# Minibinder substitutions against a Desulfovibrio YhcH/YjgK/YiaL protein

The target is a YhcH/YjgK/YiaL family protein from Desulfovibrio. The site consists largely of loops, with an alanine- and valine-rich helix and a few strand residues alongside. None of the binders was made or assayed, so all structures and binding effects below are computed.

Target sequence: MIADTLEHWRRYPLGAAWEKAFAFLEGVSPDIPAGRYAIAGDDIFAEVAEYVPVPGGTKPYEAHRVYMDLQYLLAGREWLLNAPLDTLRLRQPYNAERDFALYEVPAQESARVPLGGGMFAALYPHDGHCPGIARHGGLVGEPADELADESADEPDAGVATDVAGAAAVRAGQPVKKVVVKIRVALLAGMGNG

Starting binder, 63 residues: MDDDWYQSVSIEKDDDDDGDILYLYLYKKEGDNLKVKIITYYDYSGDIPKHKTEDKTIPLKNN

Modelled complex:
């Protein structure tokens, strides 16, 4: 995994496909509509979406084989969790049509990237990752603000008042994310590219 | 959405291998009303989850 600020992307000499991906990220408007954008045919493309991050432990981890993920937020903040893929237990086998496999949430701690404020993460095929985890505002290192705890229980007819008063968990703020997919074979030192 | 929102999560397990649906309930108490956003992640297995959003206002009044 590579994690750095957008302005420092030139530190990593991964070749022409890497340069094209960052030319896109540097030029993208915050007002870009959600959707898919070709950068270089199927070799390099971006996906743009808006969503609300979810509590930790509610999403499976994932990995890709054909594409590197380059993740960057245009707005908001989230945690991206990372673990070495060989430490994760398979949940769902590789889907070649969608280029992913799913992995169970590990019991041990994961590395985490504070996406937002100009951070990017580049995820290799060996990077098991779980993006879109709620990250609350506040000072870095505050335990209550770093991870949102949650119940998987379904709200009932009176739950909204009781949950709000008793054991409420703060919502994550909306994000706008760009994911650039780079065919791994085009990266220097990864494949035949 | 401001900082006064709270969340609850529900997971509907499907009999299919990857059919789980995540419901994110966002709620805010405003006077005698509860504002609710229900975000359904019906394909959250990718880096960008597919979802739909529903908004509701639920009266909280009783004496």
């Amino acid at each position: 995994m590579i994690a750095d600020t957008l302005e420092h992307w030139r530190r990593y000499p991964l070749g022409a496909a890497w340069e094209k991906a960052f030319a896109f990220l540097e030029g993208v408007s915050p007002d870009i509509p959600a959707g898919r954008y070709a950068i270089a045919g199927d070799d390099i493309f971006a996906e743009v979406a808006e969503y609300v991050p979810v509590p930790g432990g509610t999403k499976p981890y994932e990995a890709h084989r054909v594409y590197m993920d380059l993740q960057y937020l245009l707005a908001g903040r989230e945690w991206l969790l990372n673990a070495p893929l060989d430490t994760l237990r398979l949940r769902q086998p590789y889907n070649a049509e969608r280029d992913f496999a799913l992995y169970e949430v590990p019991a041990q701690e994961s590395a985490r990237v504070p996406l937002g404020g100009g951070m990017f993460a580049a995820l290799y095929p060996h990077d098991g990752h779980c993006p879109g985890i709620a990250r609350h505002g506040g000072l870095v290192g505050e335990p209550a603000d770093e991870l949102a705890d949650e119940s998987a229980d379904e709200p009932d007819a009176g739950v909204a008042t009781d949950v709000a008063g008793a054991a409420a968990v703060r919502a994550g703020q909306p994000v706008k994310k760009v994911v650039v997919k780079i065919r791994v074979a085009l990266l220097a030192g990864m494949g035949n590219g | 959405m401001d900082d006064d929102w709270y969340q609850s999560v529900s997971i509907e397990k499907d009999d299919d291998d990857d059919g789980d649906i995540l419901y994110l309930y966002l709620y805010k108490k405003e006077g005698d009303n509860l504002k609710v956003k229900i975000i359904t992640y019906y394909d959250y297995s990718g880096d960008i989850p597919k979802h739909k959003t529903e908004d509701k206002t639920i009266p909280l009044k009783n004496n």

In the starting model, the binder's first strand ran along target Val169 to Ala171, and its sheet faced target Val52 to Thr58. The binder loop from Asp43 to Ile48 reached toward target Arg98 and Glu62. A script chose the substitutions, and each mutant was compared with the reference, meaning the best design up to that point.

## 1. Q7S

Per the model, Q7S probably boosted affinity for the target. In the first strand, serine kept glutamine's backbone pairing with target Val169 and its contacts with target Pro55 and Ala171, while adding a hydrogen bond to the Val169 backbone. The binder repositioned, bringing its Val9 against target Val54 and its Ile11 against target Pro60. A short polar side chain may suit this spot beside the target's main chain. This mutant became the reference.

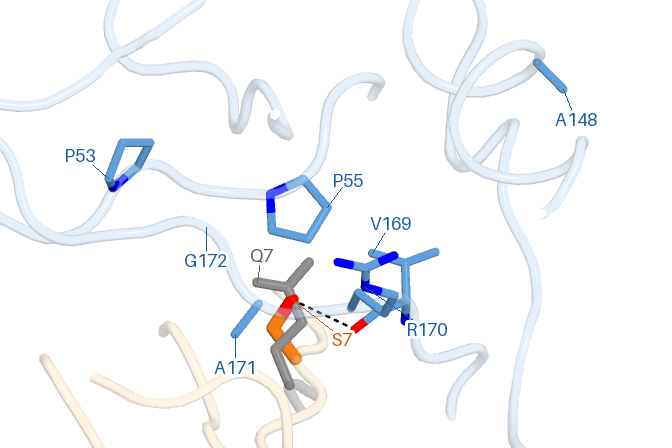
Q7S near target Pro55, Val169 and Ala171, with the old side chain in gray, the new one in orange and target residues in blue. Only one of the repeated predictions is pictured each time, with dashes for its possible hydrogen bonds; a bond that most other predictions lack is treated as absent in the text.

## 2. Y6E and Y27L

Y6E and Y27L, when placed in the reference, shifted predicted binding unfavorably. Binder Tyr6 had rested against target Val169 and Arg170, and binder Tyr27, in the second strand, against target Val163 and Ala164. Neither replacement held a lasting contact. The binder moved, and its Trp5 and Ser7 lost their backbone pairing with the target. Either ring may have helped hold the strands in place. Both substitutions were dropped.

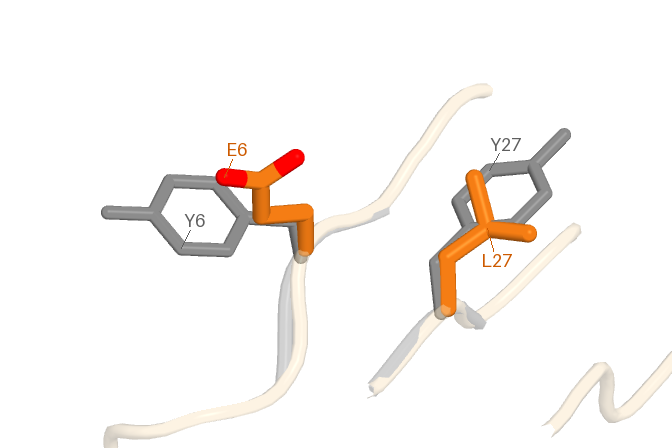
Y6E and Y27L, with the old binder overlaid on the new pose and no target residue near enough to draw.

## 3. V9Y and Y27V

The computed verdict on V9Y with Y27V was reduced binding. Tyrosine at binder position 9 still met target Pro55 and Thr58 but lost Val54, and valine at 27 no longer reached the target helix. The binder settled differently, with its Ile11 leaving target Thr58 and Pro60. Extra bulk at 9 or lost reach at 27 could account for this. The reference stayed as it was.

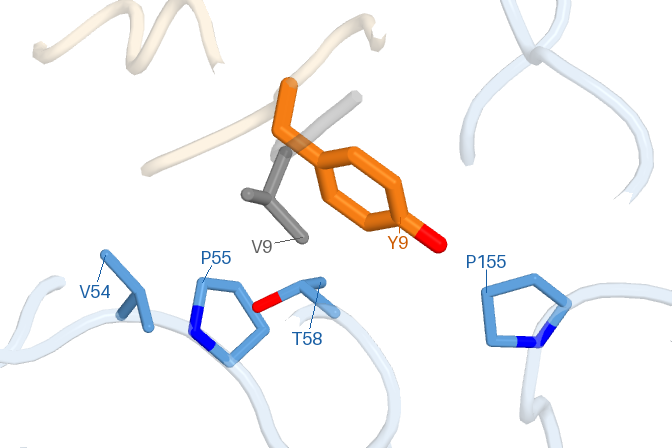
V9Y beside target Val54, Pro55 and Thr58.

## 4. D3E and W5Y

Per the model, D3E with W5Y probably lowered affinity. In the binder's N-terminal loop, Asp3 had only grazed target Arg170 and Gln173, and glutamate made no stable contact. Tyrosine at 5 preserved the backbone hydrogen bond to target Ala171. Farther off, binder Tyr27 lost target Ala164, but these small differences do not clearly explain the outcome. Neither substitution was kept.

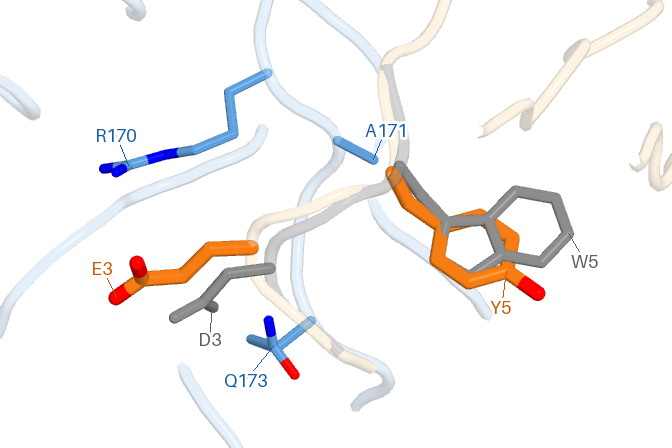
W5Y and D3E near target Arg170, Ala171 and Gln173.

## 5. W5Y, S7I, H51Y and T53I

Placing W5Y, S7I, H51Y and T53I in the reference made predicted binding much poorer. The mutant could not be placed reliably, so its contacts are unknown. Binder Trp5 and Ser7 had paired with the target backbone, whereas His51 and Thr53, in the fourth strand, had made little or no contact. Branched isoleucine may have crowded the space Ser7 occupied, though the effects cannot be separated. The set was discarded.

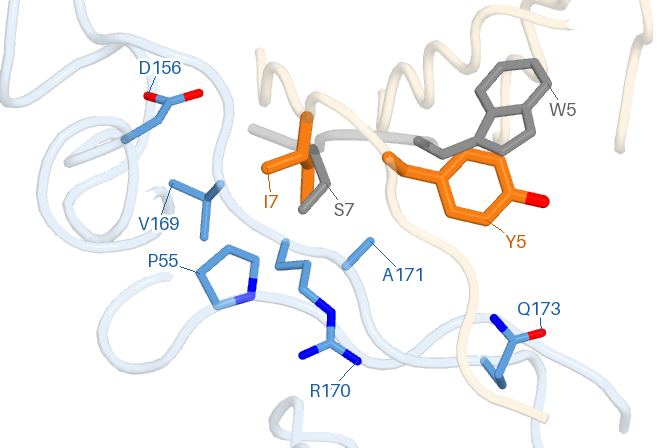
S7I and W5Y with target Pro55, Val169, Arg170 and Ala171.

## 6. D18Y and Y44L

The predicted verdict on D18Y with Y44L was weaker binding. Both binder loop positions had been at the fringe of the interface. The new Tyr18 lay against target Gln92, and Leu44 against target Pro60. Meanwhile, binder Ser7, Val9 and Ile11 lost target Pro55, Val54 and Pro60, respectively. The gains may not have made up for a looser first strand. The reference was retained.

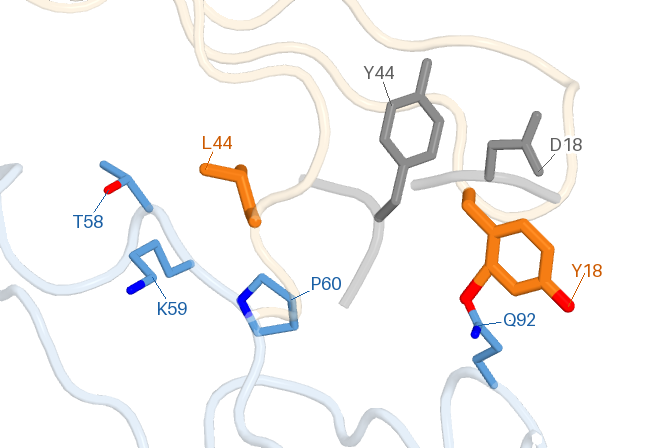
Y44L and D18Y near target Lys59, Pro60 and Gln92, with the old binder overlaid on the new pose.

## 7. Y6W and D43M

Per the model, Y6W with D43M probably raised affinity. Binder Trp6 kept tyrosine's contacts with target Val169 and Arg170 and extended to Asp153, Glu154, Pro155 and Ala168, plausibly because the larger ring could span both stretches of loop. Binder Asp43 had lacked a consistent partner, while methionine lay along target Lys59, whose long aliphatic stem can accept nonpolar contact. Either change could have contributed, and both were carried forward.

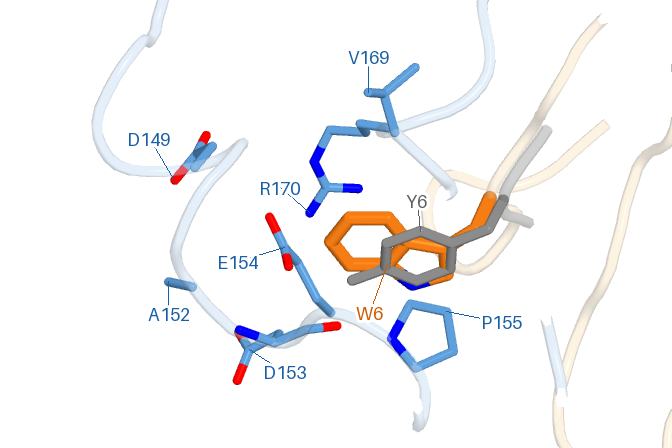
Y6W among target Asp153, Glu154, Pro155, Val169 and Arg170.

## 8. I11V, L22W, L26M and L60Q

I11V, L22W, L26M and L60Q together shifted predicted binding sharply for the worse. Shortening binder Ile11 removed its contacts with target Thr58 and Pro60. Binder Trp22, on the neighboring strand, took over those residues but gave up target Val54. Binder Met26 reached target Val52, and position 60 stayed off the interface. Binder Ser7 and Val9 also lost contacts, so the bulky ring may have displaced the first strand. None was adopted.

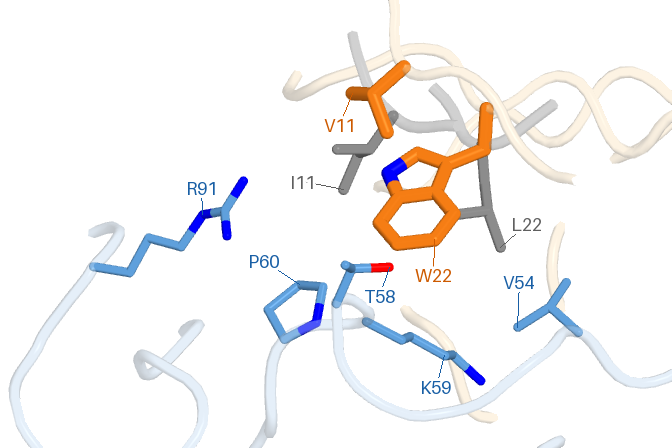
L22W and I11V near target Val54, Thr58, Lys59 and Pro60.

## 9. W6Y, S7M, Y25F and M43D

The modelled verdict on W6Y, S7M, Y25F and M43D was greatly reduced binding. Binder Tyr6 could not reach target Asp153 to Pro155. Binder Met7 kept the backbone pairing with target Val169 but lacked serine's extra hydrogen bond. Binder Phe25 moved from target Ala164 to Val163, and Asp43 traded target Lys59 for a salt bridge with Arg98. The binder also shifted. Undoing the previous gain while enlarging position 7 plausibly outweighed the new charge pair. The reference stood.

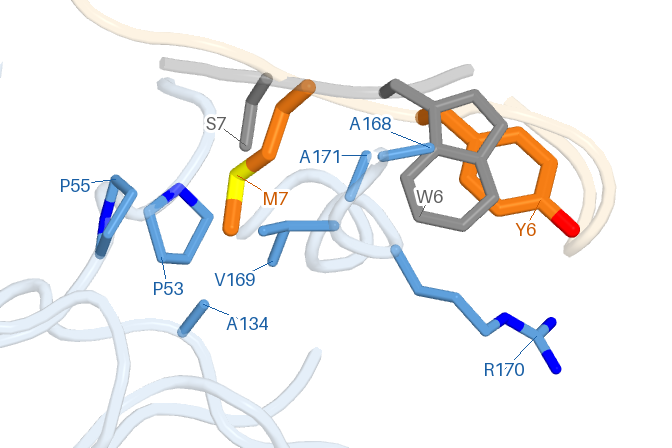
W6Y and S7M beside target Pro55 and Ala168 to Ala171.

## 10. D18E and Y44M

Per the model, D18E with Y44M probably strengthened binding. Binder Asp18 had formed a salt bridge with target Arg98, and glutamate lost it. Binder Tyr44 had leaned on that same arginine. Methionine instead hydrogen-bonded to it through the backbone and settled against target Gln92, Phe100 and Leu102. A flexible nonpolar side chain may fit this partly hydrophobic patch, although Y44M was not tried alone. The pair entered the reference.

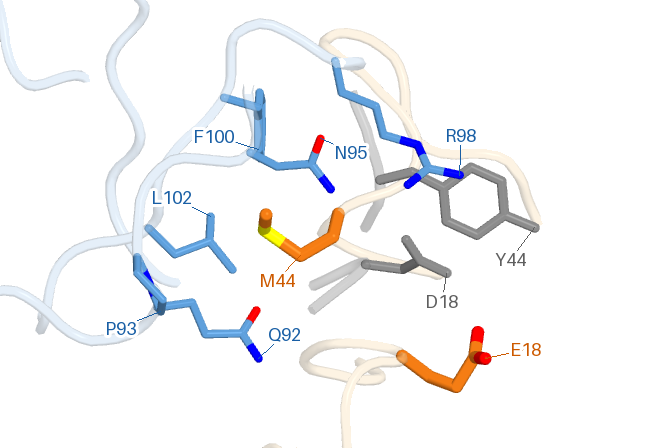
Y44M and D18E near target Gln92, Arg98, Phe100 and Leu102.

## 11. V9A, G19Y, L24H and D47G

V9A, G19Y, L24H and D47G, when added to the reference, shifted predicted binding favorably. Binder Asp47 had paired with target Lys181 but also sat near the acidic target residues Glu47, Glu62 and Asp69. Glycine removed that charge and made a backbone hydrogen bond to Glu62.

Binder Ala9 kept target Thr58 but lost Pro55, His24 preserved leucine's contacts with target Val52 and Val54, and Tyr19 only brushed target Gln92. Binder Ser7 lost its extra hydrogen bond. Relief of charge repulsion is a plausible explanation, but no mutant isolated it. All four were carried forward.

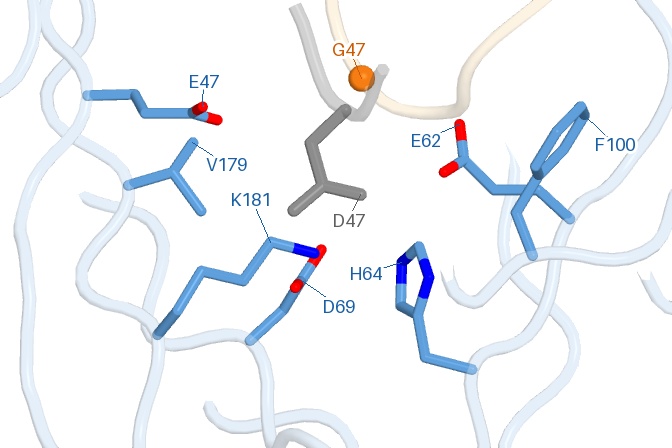
D47G amid target Glu47, Glu62, Asp69 and Lys181.

## 12. Y27V, M43Y, S45V and I58M

The computed verdict on Y27V, M43Y, S45V and I58M was much weaker binding. Binder Tyr27 had covered target Ala160, Val163, Ala164 and Ala168, and valine retained only Ala160. Binder Met58, in the fourth strand, lost isoleucine's contact with target Val163. In the binder loop, Tyr43 added target Leu102 and Val45 made a backbone hydrogen bond to target Arg98. These gains apparently did not offset uncovering the nonpolar helix face. The set was dropped.

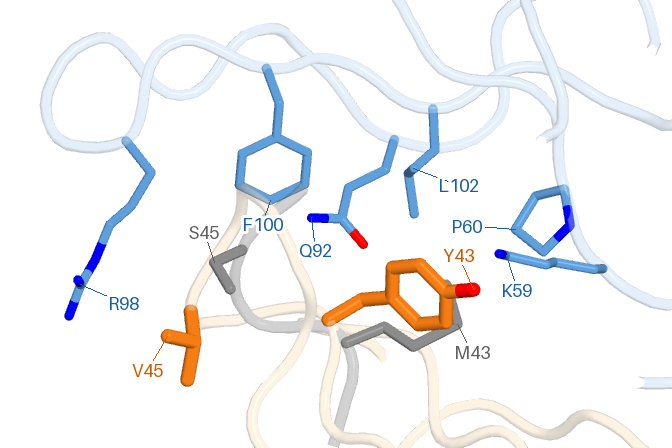
M43Y and S45V near target Pro60, Arg98, Phe100 and Leu102.

## 13. E18W, H24Y, M44F and G47Q

Per the model, E18W, H24Y, M44F and G47Q probably lowered affinity substantially. Binder Tyr24 added hydrogen bonds to the backbone of target Pro53 and Gly172. Binder Trp18 engaged target Gln92 and Asn95, and Phe44 pressed against target Arg98 and Phe100, which Met44 by then only skimmed. Binder Gln47 touched target Glu47 but lost the bond to Glu62. Binder Ser7 left target Pro55, and Ala9 and Ile11 left target Thr58, suggesting that the larger side chains lifted the first strand. None was kept.

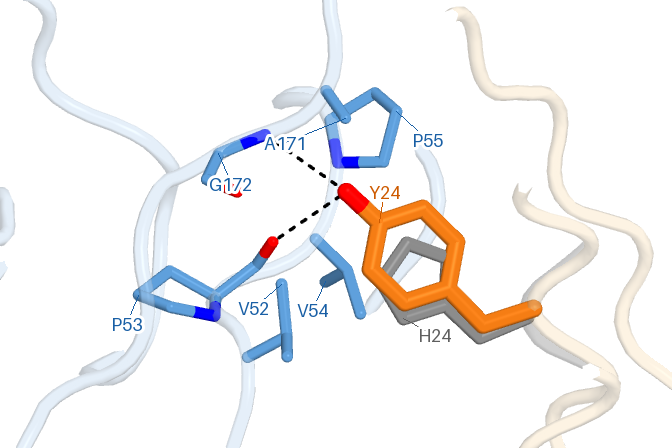
H24Y beside target Val52 to Pro55 and Gly172.

## 14. D4R, E18Q, H24V and Y27S

Introducing D4R, E18Q, H24V and Y27S shifted predicted binding very unfavorably. Binder Arg4 put a positive charge near target Arg170, where aspartate had made no lasting contact. Binder Ser27 gave up nearly all of tyrosine's hold on the helix, Val24 lost target Val52, and Gln18 remained peripheral. The binder was displaced as well. Repulsion and lost nonpolar contact could both have contributed. The reference was unchanged.

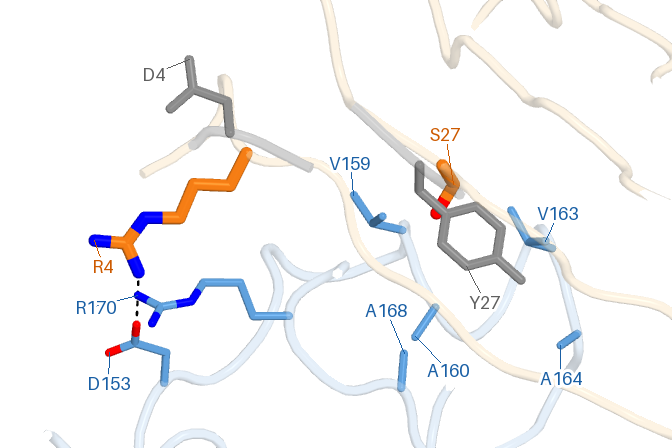
Y27S and D4R with target Ala160, Val163, Ala164 and Arg170.

## 15. W5S, Y19F, D20S and I48K

The predicted verdict on W5S, Y19F, D20S and I48K was greatly reduced binding. No trustworthy arrangement of the complex emerged. D20S removed the binder acid that had paired with target Arg91, and I48K put a charge where isoleucine had rested on target Ala49 and Tyr51. Binder Trp5 had bonded through its backbone, and Tyr19 had been marginal. The cause could not be assigned, and the mutant was discarded.

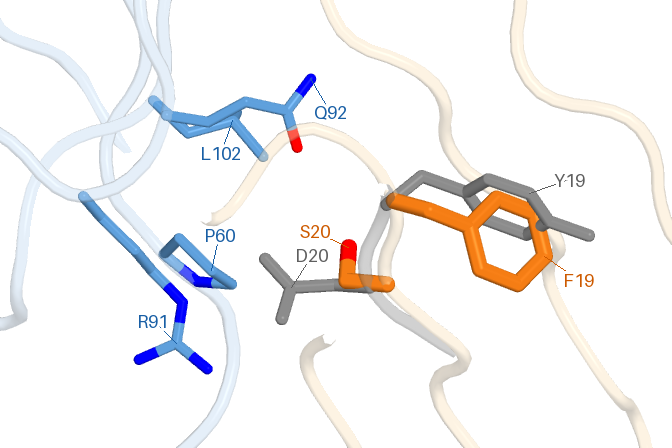
D20S and Y19F near target Arg91 and Gln92, with the mutant overlaid on the earlier design's pose.

## 16. S7L

Per the model, S7L probably caused a large loss of affinity. Binder Ser7 had sat against target Pro55 and Ala171 while pairing with the Val169 backbone. Leucine alone was enough to leave the complex without a dependable placement. Glutamine, isoleucine and methionine had also appeared in poorer designs than serine, which suggests limited room here. Ser7 was retained.

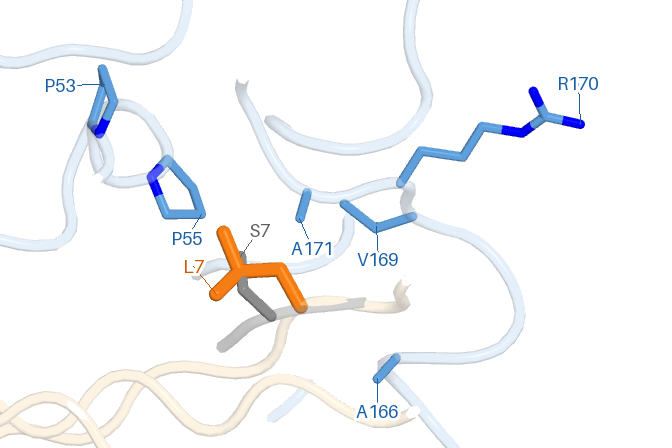
S7L among target Pro55, Val169, Arg170 and Ala171.

## The best design

Mutant 11 was the best overall, with a confidently modelled interface and far better predicted binding than the start. It carried Y6W, Q7S, V9A, D18E, G19Y, L24H, D43M, Y44M and D47G.

Final binder: MDDDWWSSASIEKDDDDEYDILYHYLYKKEGDNLKVKIITYYMMSGGIPKHKTEDKTIPLKNN

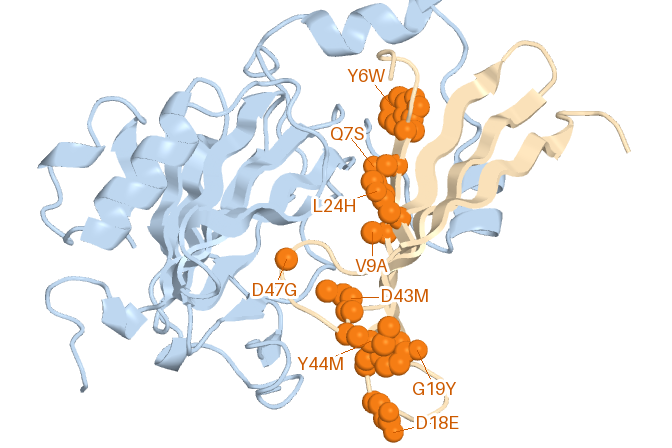
The final complex, with the target in pale blue, the binder in pale orange and side chains that differ from the start as orange spheres.

## What the target wants from a binder

The predictions favored a binder strand paired with the backbone of target Val169 and Ala171, with tryptophan at binder position 6 reaching toward target Pro155 and a small serine at 7. Only position 7 was varied alone, so the other preferences are inferences from combined substitutions.

Favored designs covered the target helix around Val163 with binder Tyr27, supported by Tyr25 and Ile58. They set binder Ala9 and Ile11 against target Thr58, Leu22 against target Lys59, and a medium-sized side chain at 24 against target Val52 and Val54. They kept binder Asp20 opposite target Arg91 and Ile48 against target Ala49 and Tyr51. Flexible methionines at binder positions 43 and 44, and glycine at 47, accompanied predicted gains.

The predictions argued against enlarging binder position 7, shrinking the rings at 6 and 27, or placing like charges near target Glu62 and Arg170. Bulky additions also fared poorly when their new contacts came at the expense of the first strand's fit against target Pro55 to Pro60.